# Reading a minibinder interface on GH18144, swap by swap

The target is GH18144 from Deinococcus, possibly a single domain of it: MTYQREKLWRVAADEPATPEGCATVLRIMRAHGRPMSLSLIVGRAAPMSARLVAACISDLIVMQEEVSINDAELFELERP

The starting design is an 84-residue minibinder: NEESEEEREEIREIRRDLGEKEDKYIERLKEDPTPDTLEEVEKEMEDFFDEYIKKHKNLSPKAQKFIRVLSIIFKKLLRELVEQ

A model of the two together, with the target as the first chain:
Amino acid sequence: MTYQREKLWRVAADEPATPEGCATVLRIMRAHGRPMSLSLIVGRAAPMSARLVAACISDLIVMQEEVSINDAELFELERP
Amino acid sequence: NEESEEEREEIREIRRDLGEKEDKYIERLKEDPTPDTLEEVEKEMEDFFDEYIKKHKNLSPKAQKFIRVLSIIFKKLLRELVEQ
Repeated sequence: MTYQREKLWRVAADEPATPEGCATVLRIMRAHGRPMSLSLIVGRAAPMSARLVAACISDLIVMQEEVSINDAELFELERP
Repeated sequence: NEESEEEREEIREIRRDLGEKEDKYIERLKEDPTPDTLEEVEKEMEDFFDEYIKKHKNLSPKAQKFIRVLSIIFKKLLRELVEQ
């Protein structure tokens, strides 16, 4: 419990998304086929940490433009 | 894609500027992981990000999008830590 939380927090300000992480997130989202919550993506991306998943989603939204946030604050693919 | 690289560099600078605040919010929640502290941190974080955008009037559209996206995702991440 505490150890896992410390690992999550270490992904913080200086650890960027990874190409492998971004590919994993996209694969998960394509397989699901509907908008997903952060919790659901993190759960399916195990053993990726929640912090790494969040960093990858941020890069996918802002820089790669493969993912967006919808009106319900769920993550969805720009081009399924 | 020279424009994309300039935007990536702008975003790296913003990550550095915001990282110290994010670390402070993380430490506060680690010390007191309660719903009340989460609510306080979320409000302070939203206020800080709003003020950052006002202070830095020449931010590119992509940089502004990054700050908005970061606010949403970081809040969700903090919420997960308190709820688990």

The site is mostly helical. It includes the target's nonpolar Trp9, Leu38, Ala50, Ala54, Ile57, Val62 and Met63, along with charged Arg51, while strands contribute Ile69, Glu73 and Phe75. The binder meets this surface with its first and third helices.

Every structure and every change in binding here comes from computation, not measurement. Swaps always refer to binder residues, and each candidate is compared with the working design, the best one so far.

## 1. Gly19Asp

Gly19, in the binder's first helix, has no steady target contact. How does Gly19Asp alter the interaction?

Prediction: The interaction is enhanced, and Asp19 joins the working design.

Asp19 only grazes target Ala13, and binder Arg15 moves near the like-charged target Arg51, so the contacts don't explain the gain. Replacing flexible glycine may steady the helix.

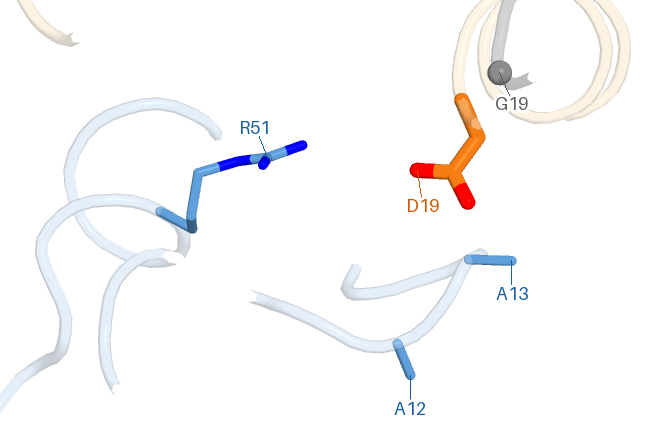
Gly19Asp, with the old residue in gray, the new in orange, and target Ala12, Ala13 and Arg51 in blue. Throughout, dashed lines are the polar contacts of just the one model drawn; the text counts only contacts that most of the models share.

## 2. Arg8Lys + Ile11Tyr + Arg12Lys + Glu27Asn

In the first helix, Arg8 forms a salt bridge with target Asp59 and, like Ile11, rests against target Met63. Arg12 and Glu27 have no lasting contacts. Does this variant hold onto the target as well as before?

Prediction: No, it holds on far less well, and is dropped.

Tyr11 still meets target Met63, but the other new residues find no partner. Losing arginine's reach at position 8 may contribute, though no swap is isolated.

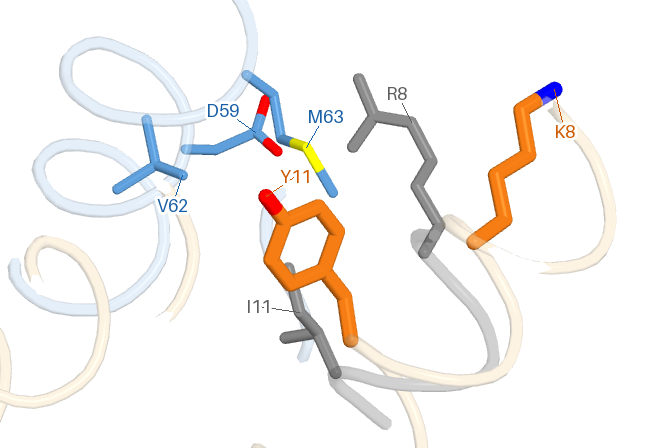
Ile11Tyr + Arg8Lys beside target Asp59, Val62 and Met63.

## 3. Phe66Leu

Phe66, in the third helix, leans on target Val62. Which bin does Phe66Leu belong in: stronger binder, weaker binder or no change?

Prediction: Weaker binder. The working design stands.

Leu66 still touches target Val62, and binder Asp23 gains a salt bridge to target Arg51. However, binder Arg8 leaves target Asp59 and Met63, and binder Lys62 loses a hydrogen bond to the target's Val62 backbone. The cost may lie in these indirect changes.

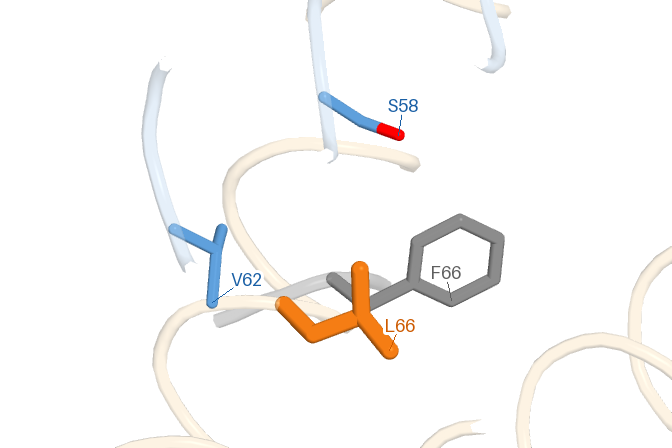
Phe66Leu beside target Ser58 and Val62.

## 4. Lys55Glu

Lys55, in the second helix, makes no steady contact with the target. Would Lys55Glu tighten or loosen the grip?

Prediction: Neither, likely. Lys55 stays.

Glu55 finds no partner either, so the charge reversal is probably too distant to matter.

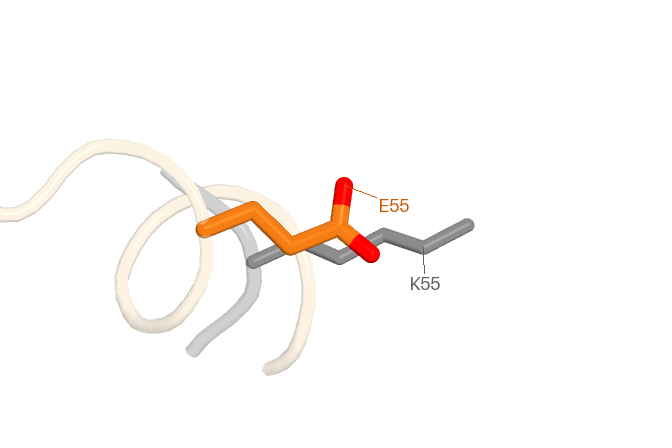
Lys55Glu, with no target residue near enough to draw.

## 5. Glu27Asp + Leu78Ile + Glu80Tyr + Gln84Met

In the third helix, Glu80 sits against target Ser39 and hydrogen-bonds to its backbone, while Leu78 grazes target Trp9. Terminal Gln84 brushes target Thr2 and Arg5, and Glu27 is unengaged. Are these swaps good or bad for binding?

Prediction: Bad. None is kept.

Tyr80 stays against target Ser39 without the hydrogen bond, and the other new residues make no steady contact. These losses may outweigh a new contact between binder Lys65 and target Ile61.

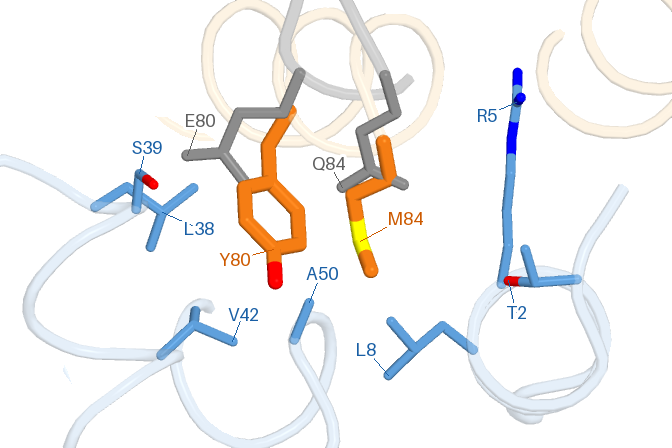
Glu80Tyr + Gln84Met near target Thr2, Arg5, Ser39 and Val42.

## 6. Leu77Asn

Leu77, in the third helix, nestles among target Trp9, Leu38 and Ala50. How does Leu77Asn alter the interaction?

Prediction: The interaction is greatly diminished, so Leu77 stays.

Asn77 touches target Leu8 and Trp9 and hydrogen-bonds to the latter's backbone. The binder shifts, and its Ile73 leaves target Ala54 and Ile57. A polar amide probably suits this greasy patch poorly, and new salt bridges elsewhere do not appear to compensate.

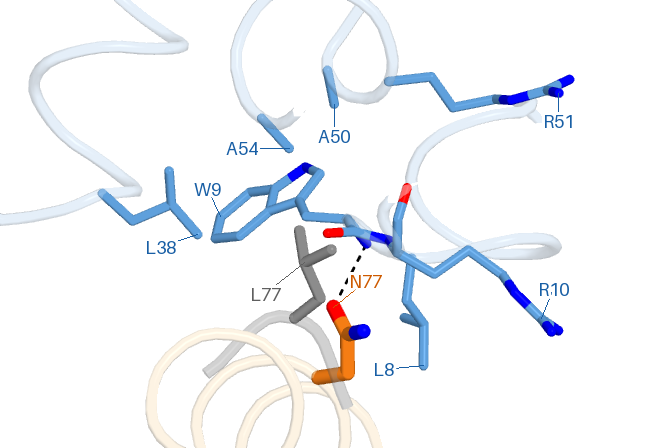
Leu77Asn among target Leu8, Trp9, Leu38 and Ala50.

## 7. Glu80Leu

Glu80 contacts target Ser39 and hydrogen-bonds to its backbone. Does the Glu80Leu variant hold on as well as before?

Prediction: Yes, and even better. Leu80 is carried forward.

Leucine gives up the hydrogen bond but touches both Ser39 and Val42 on the target. A medium-sized nonpolar side chain plausibly covers this surface without the cost of stripping water from a charge.

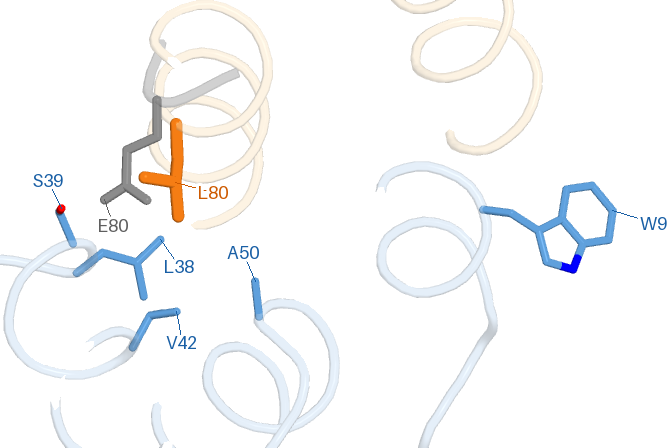
Glu80Leu beside target Leu38, Ser39 and Val42.

## 8. Arg15Lys + Asp19Leu + Glu22Gln + Leu80Ala

In the first helix, Arg15 has no steady partner, Asp19 grazes target Asp14, and Glu22 forms a salt bridge with target Arg51. Leu80 covers target Ser39 and Val42. Is this a stronger binder, a weaker binder or no change?

Prediction: A much weaker binder, which is set aside.

Lys15 gains a salt bridge to target Asp14 and a hydrogen bond to the target's Glu15 backbone, but the other three positions disengage. Binder Val69 also loses target Val62, and binder Ile73 loses target Ile57. Thinner packing along the third helix may be part of the cause.

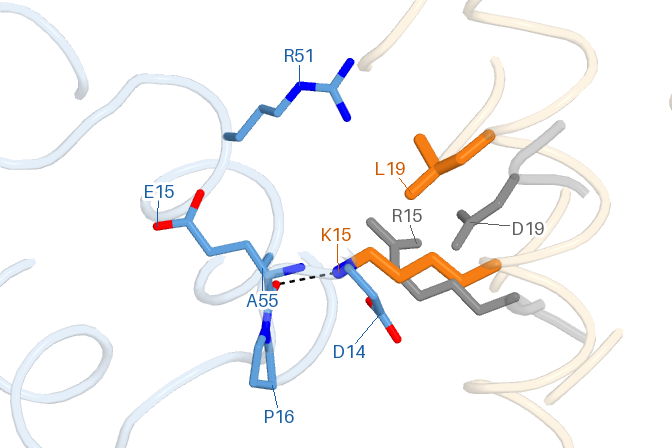
Arg15Lys + Asp19Leu near target Asp14, Glu15 and Arg51.

## 9. Glu6Ile + Arg8Gln + Asp19Gly + Ile26Met

All four sit in the first helix. Glu6 is unengaged, Arg8 holds target Asp59 and Met63, Asp19 skims target Asp14, and Ile26 skims target Arg51. Would these swaps tighten or loosen the grip?

Prediction: Loosen it. The working design is unchanged.

Met26 settles against target Arg51 and Gly19 brushes it, while Ile6 and Gln8 have no steady contact. Losing Arg8's contacts and undoing the helpful Gly19Asp are both plausible causes.

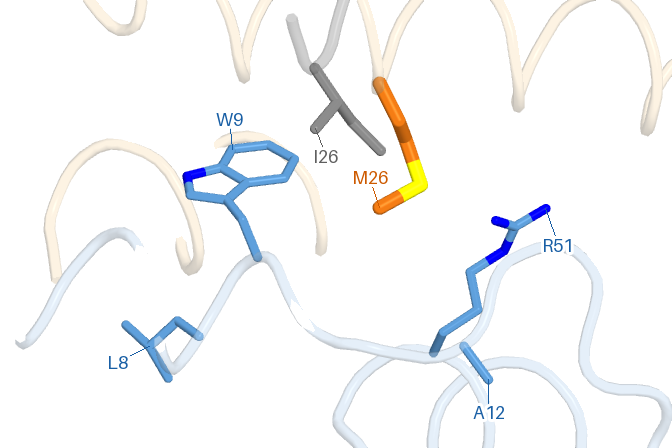
Ile26Met near target Trp9 and Arg51.

## 10. Lys65Leu + Ile73Val + Leu80Phe + Leu81Tyr

Along the third helix, Lys65 meets target Val62, and Ile73 fits among target Ala54, Ile57, Ser58 and Phe75. Leu80 covers target Ser39 and Val42, while Leu81 currently lacks a steady contact. Is the combination good or bad for binding?

Prediction: Bad, and it is not adopted.

Leu65 keeps its partner, Phe80 adds target Ala50, and Tyr81 reaches target Leu8, Trp9, Ala12 and Ala50. The shorter Val73 loses target Ile57 and Ser58. The contacts don't identify a culprit, but touching more residues evidently need not improve predicted binding.

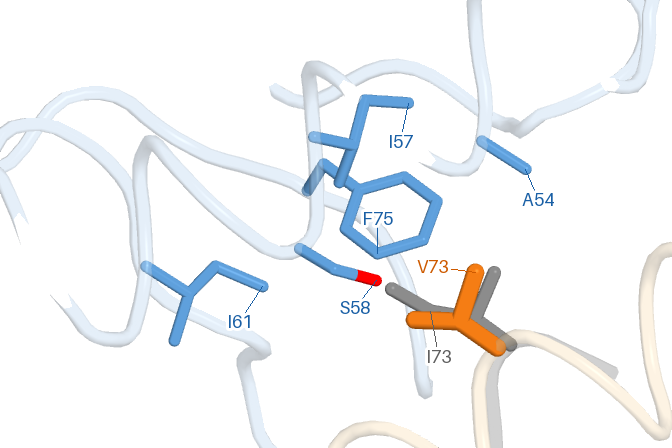
Ile73Val among target Ala54, Ile57, Ser58 and Phe75.

## 11. Glu22Leu + Pro35Gln + Phe66Leu + Ile73Leu

Glu22 pairs with target Arg51, and Pro35, in the second helix, has no target contact. Phe66 leans on target Val62, and Ile73 on target Ala54, Ile57, Ser58 and Phe75. How do these swaps alter the interaction?

Prediction: The interaction is enhanced. All four enter the working design.

Leu22 lies against target Arg51, Leu66 and Leu73 keep their predecessors' partners, and Gln35 stays clear. Target Ser58 gains a hydrogen bond from binder Arg15 and contact with binder Val69, although binder Arg8 loses its salt bridge.

The helices may seat better together, but no single swap can take the credit. Phe66Leu was unfavorable alone, so its companions either offset or change its effect.

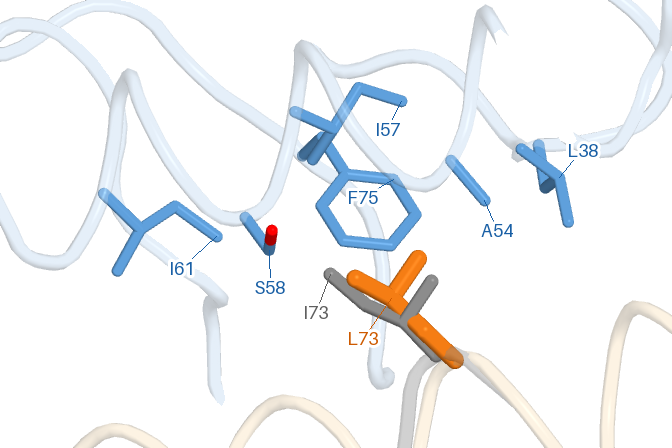
Ile73Leu among target Ala54, Ile57, Ser58 and Phe75.

## 12. Pro33Gln + Lys62Arg + Leu73Val + Lys76Leu

Pro33 sits unengaged in a loop. In the third helix, Lys62 touches target Met63, and Leu73 fills the patch around target Ile57. Lys76 lies against target Leu38, Phe75 and Glu73, with a salt bridge and a backbone hydrogen bond to the last. Does this variant hold on as well as before?

Prediction: Yes, about as well, but it does not replace the working design.

Val73 loses target Ile57 and Ser58, and Leu76 keeps the packing without the polar bonds. Meanwhile Gln33 reaches target Trp9, and Arg62 hydrogen-bonds to the target's Val62 backbone. Gains and losses may cancel.

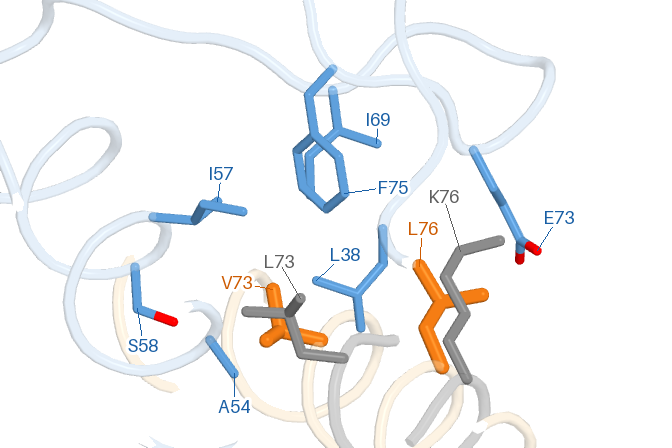
Leu73Val + Lys76Leu near target Leu38, Ile57, Glu73 and Phe75.

## 13. Ile26Leu

Ile26 now rests on target Trp9 and Arg51. Where does Ile26Leu fall: stronger binder, weaker binder or no change?

Prediction: No real change, so Ile26 stays.

Leu26 keeps both contacts, suggesting that either branching pattern fits.

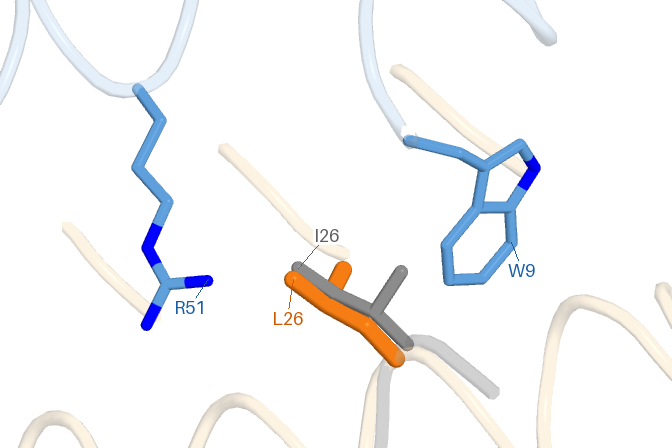
Ile26Leu beside target Trp9 and Arg51.

## 14. Arg15Tyr + Lys62Ile + Leu73Ala + Leu77Ile

Arg15 touches target Ala55 and hydrogen-bonds to target Ser58, while Lys62 meets target Met63. Leu73 occupies the patch around target Ile57, and Leu77 now covers target Ala50, Arg51 and Ala54. Would these swaps tighten or loosen the grip?

Prediction: Loosen it sharply. The candidate is dropped.

The binder cannot be placed reliably on the target, so there are no new contacts to interpret. Shrinking one central leucine while reshaping another may undermine the interface, though the other swaps could contribute.

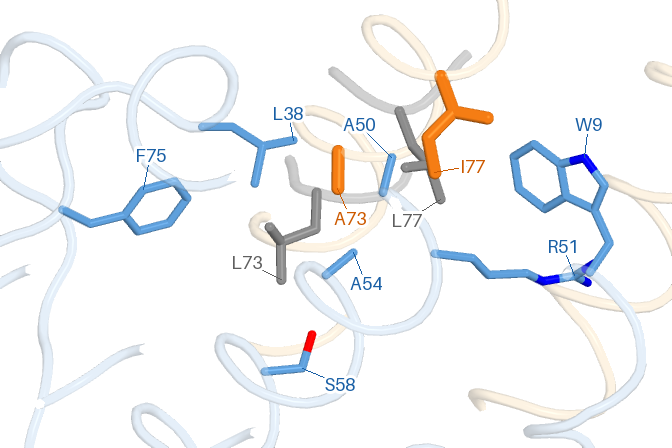
Leu77Ile + Leu73Ala with target Ala50, Arg51, Ala54, Ser58 and Phe75.

## 15. Ile11Leu

Ile11, in the first helix, sits against target Met63. Is Ile11Leu good or bad for binding?

Prediction: Neither good nor bad. Ile11 is retained.

Leu11 makes the same contact, probably because flexible methionine accommodates either shape.

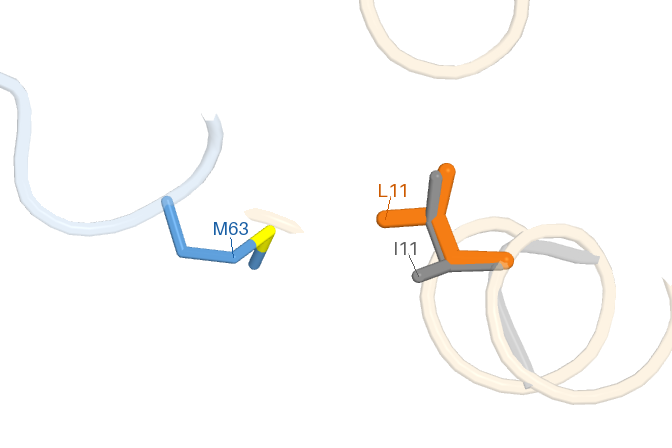
Ile11Leu beside target Met63.

## 16. Lys75Arg

Binder Lys75, in the third helix, has no steady target partner. How does Lys75Arg alter the interaction?

Prediction: It leaves the interaction essentially unaltered, and Lys75 stays.

Arg75 forms a salt bridge with target Glu73, while binder Ile26 slips off target Arg51. Surface salt bridges compete with water, which may explain why this one adds little.

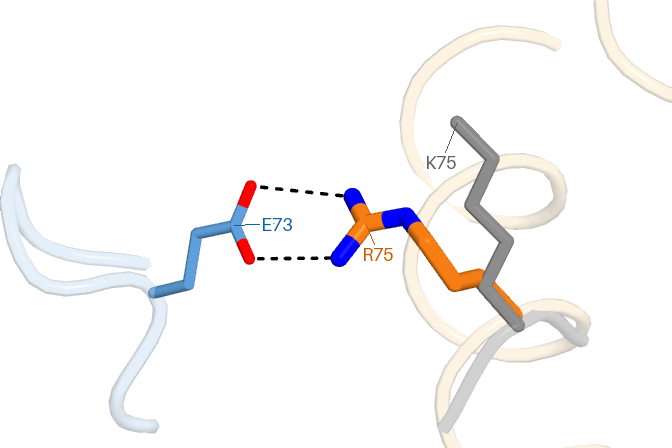
Lys75Arg beside target Glu73.

## 17. Lys30Ala

Lys30, in the first helix, lies against target Trp9. Does the Lys30Ala variant hold on as well as before?

Prediction: Yes, about as well. The swap is not carried forward.

Ala30 leaves target Trp9 and only brushes target Met1, so the lysine's contact appears dispensable.

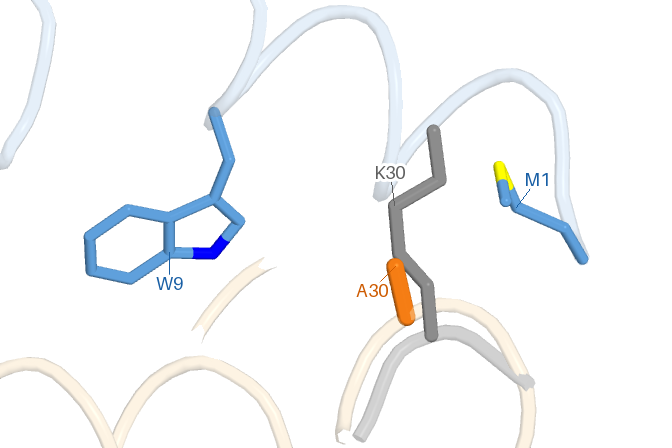
Lys30Ala near target Met1 and Trp9.

## What the target wants

The best design is candidate 11, carrying Gly19Asp + Glu22Leu + Pro35Gln + Phe66Leu + Ile73Leu + Glu80Leu. It is predicted to bind far better than the start, and its interface is modelled with confidence.

Its sequence is: NEESEEEREEIREIRRDLDEKLDKYIERLKEDPTQDTLEEVEKEMEDFFDEYIKKHKNLSPKAQKLIRVLSILFKKLLRLLVEQ

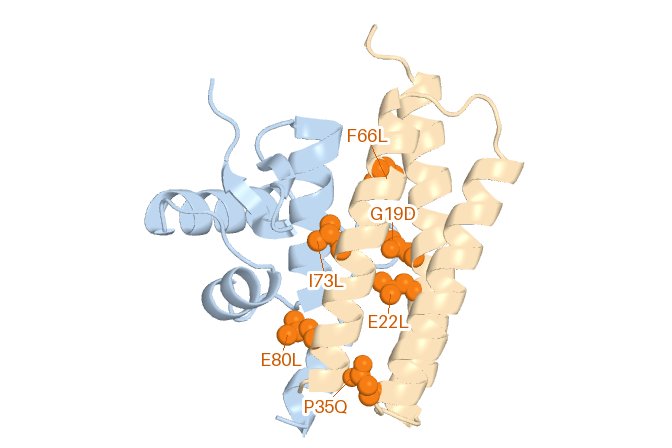
The final complex, with the target in pale blue, the binder in pale orange, and side chains that differ from the start as orange spheres.

The predictions favor a nonpolar stripe along the binder's third helix. At its center, Leu73 sits among target Ala54, Ile57, Ser58 and Phe75, and Leu77 covers target Ala50, Arg51 and Ala54. Binder Leu66 and Val69 extend the stripe to target Val62, while Leu80 and Leu81 reach target Ser39 and Trp9 respectively. Leucine is favored over glutamate at position 80, where alanine and aromatic rings appear only in unfavorable combinations.

The first helix supplies support. The favored arrangement has aspartate rather than glycine at 19, Arg15 hydrogen-bonded to target Ser58, and nonpolar Leu22 and Ile26 alongside acidic Asp23 around target Arg51. Binder positions 11 and 26 accept leucine or isoleucine, and the swaps tried at 30, 55 and 75 make little predicted difference.

The clearest thing to avoid is a polar residue such as asparagine at binder position 77. Cutting 73 or 80 down to alanine, or replacing Arg8, also looks risky, though that evidence comes from combined swaps. Overall, the predictions favor well-fitted, leucine-sized side chains at the center over extra bulk or an added salt bridge at the rim.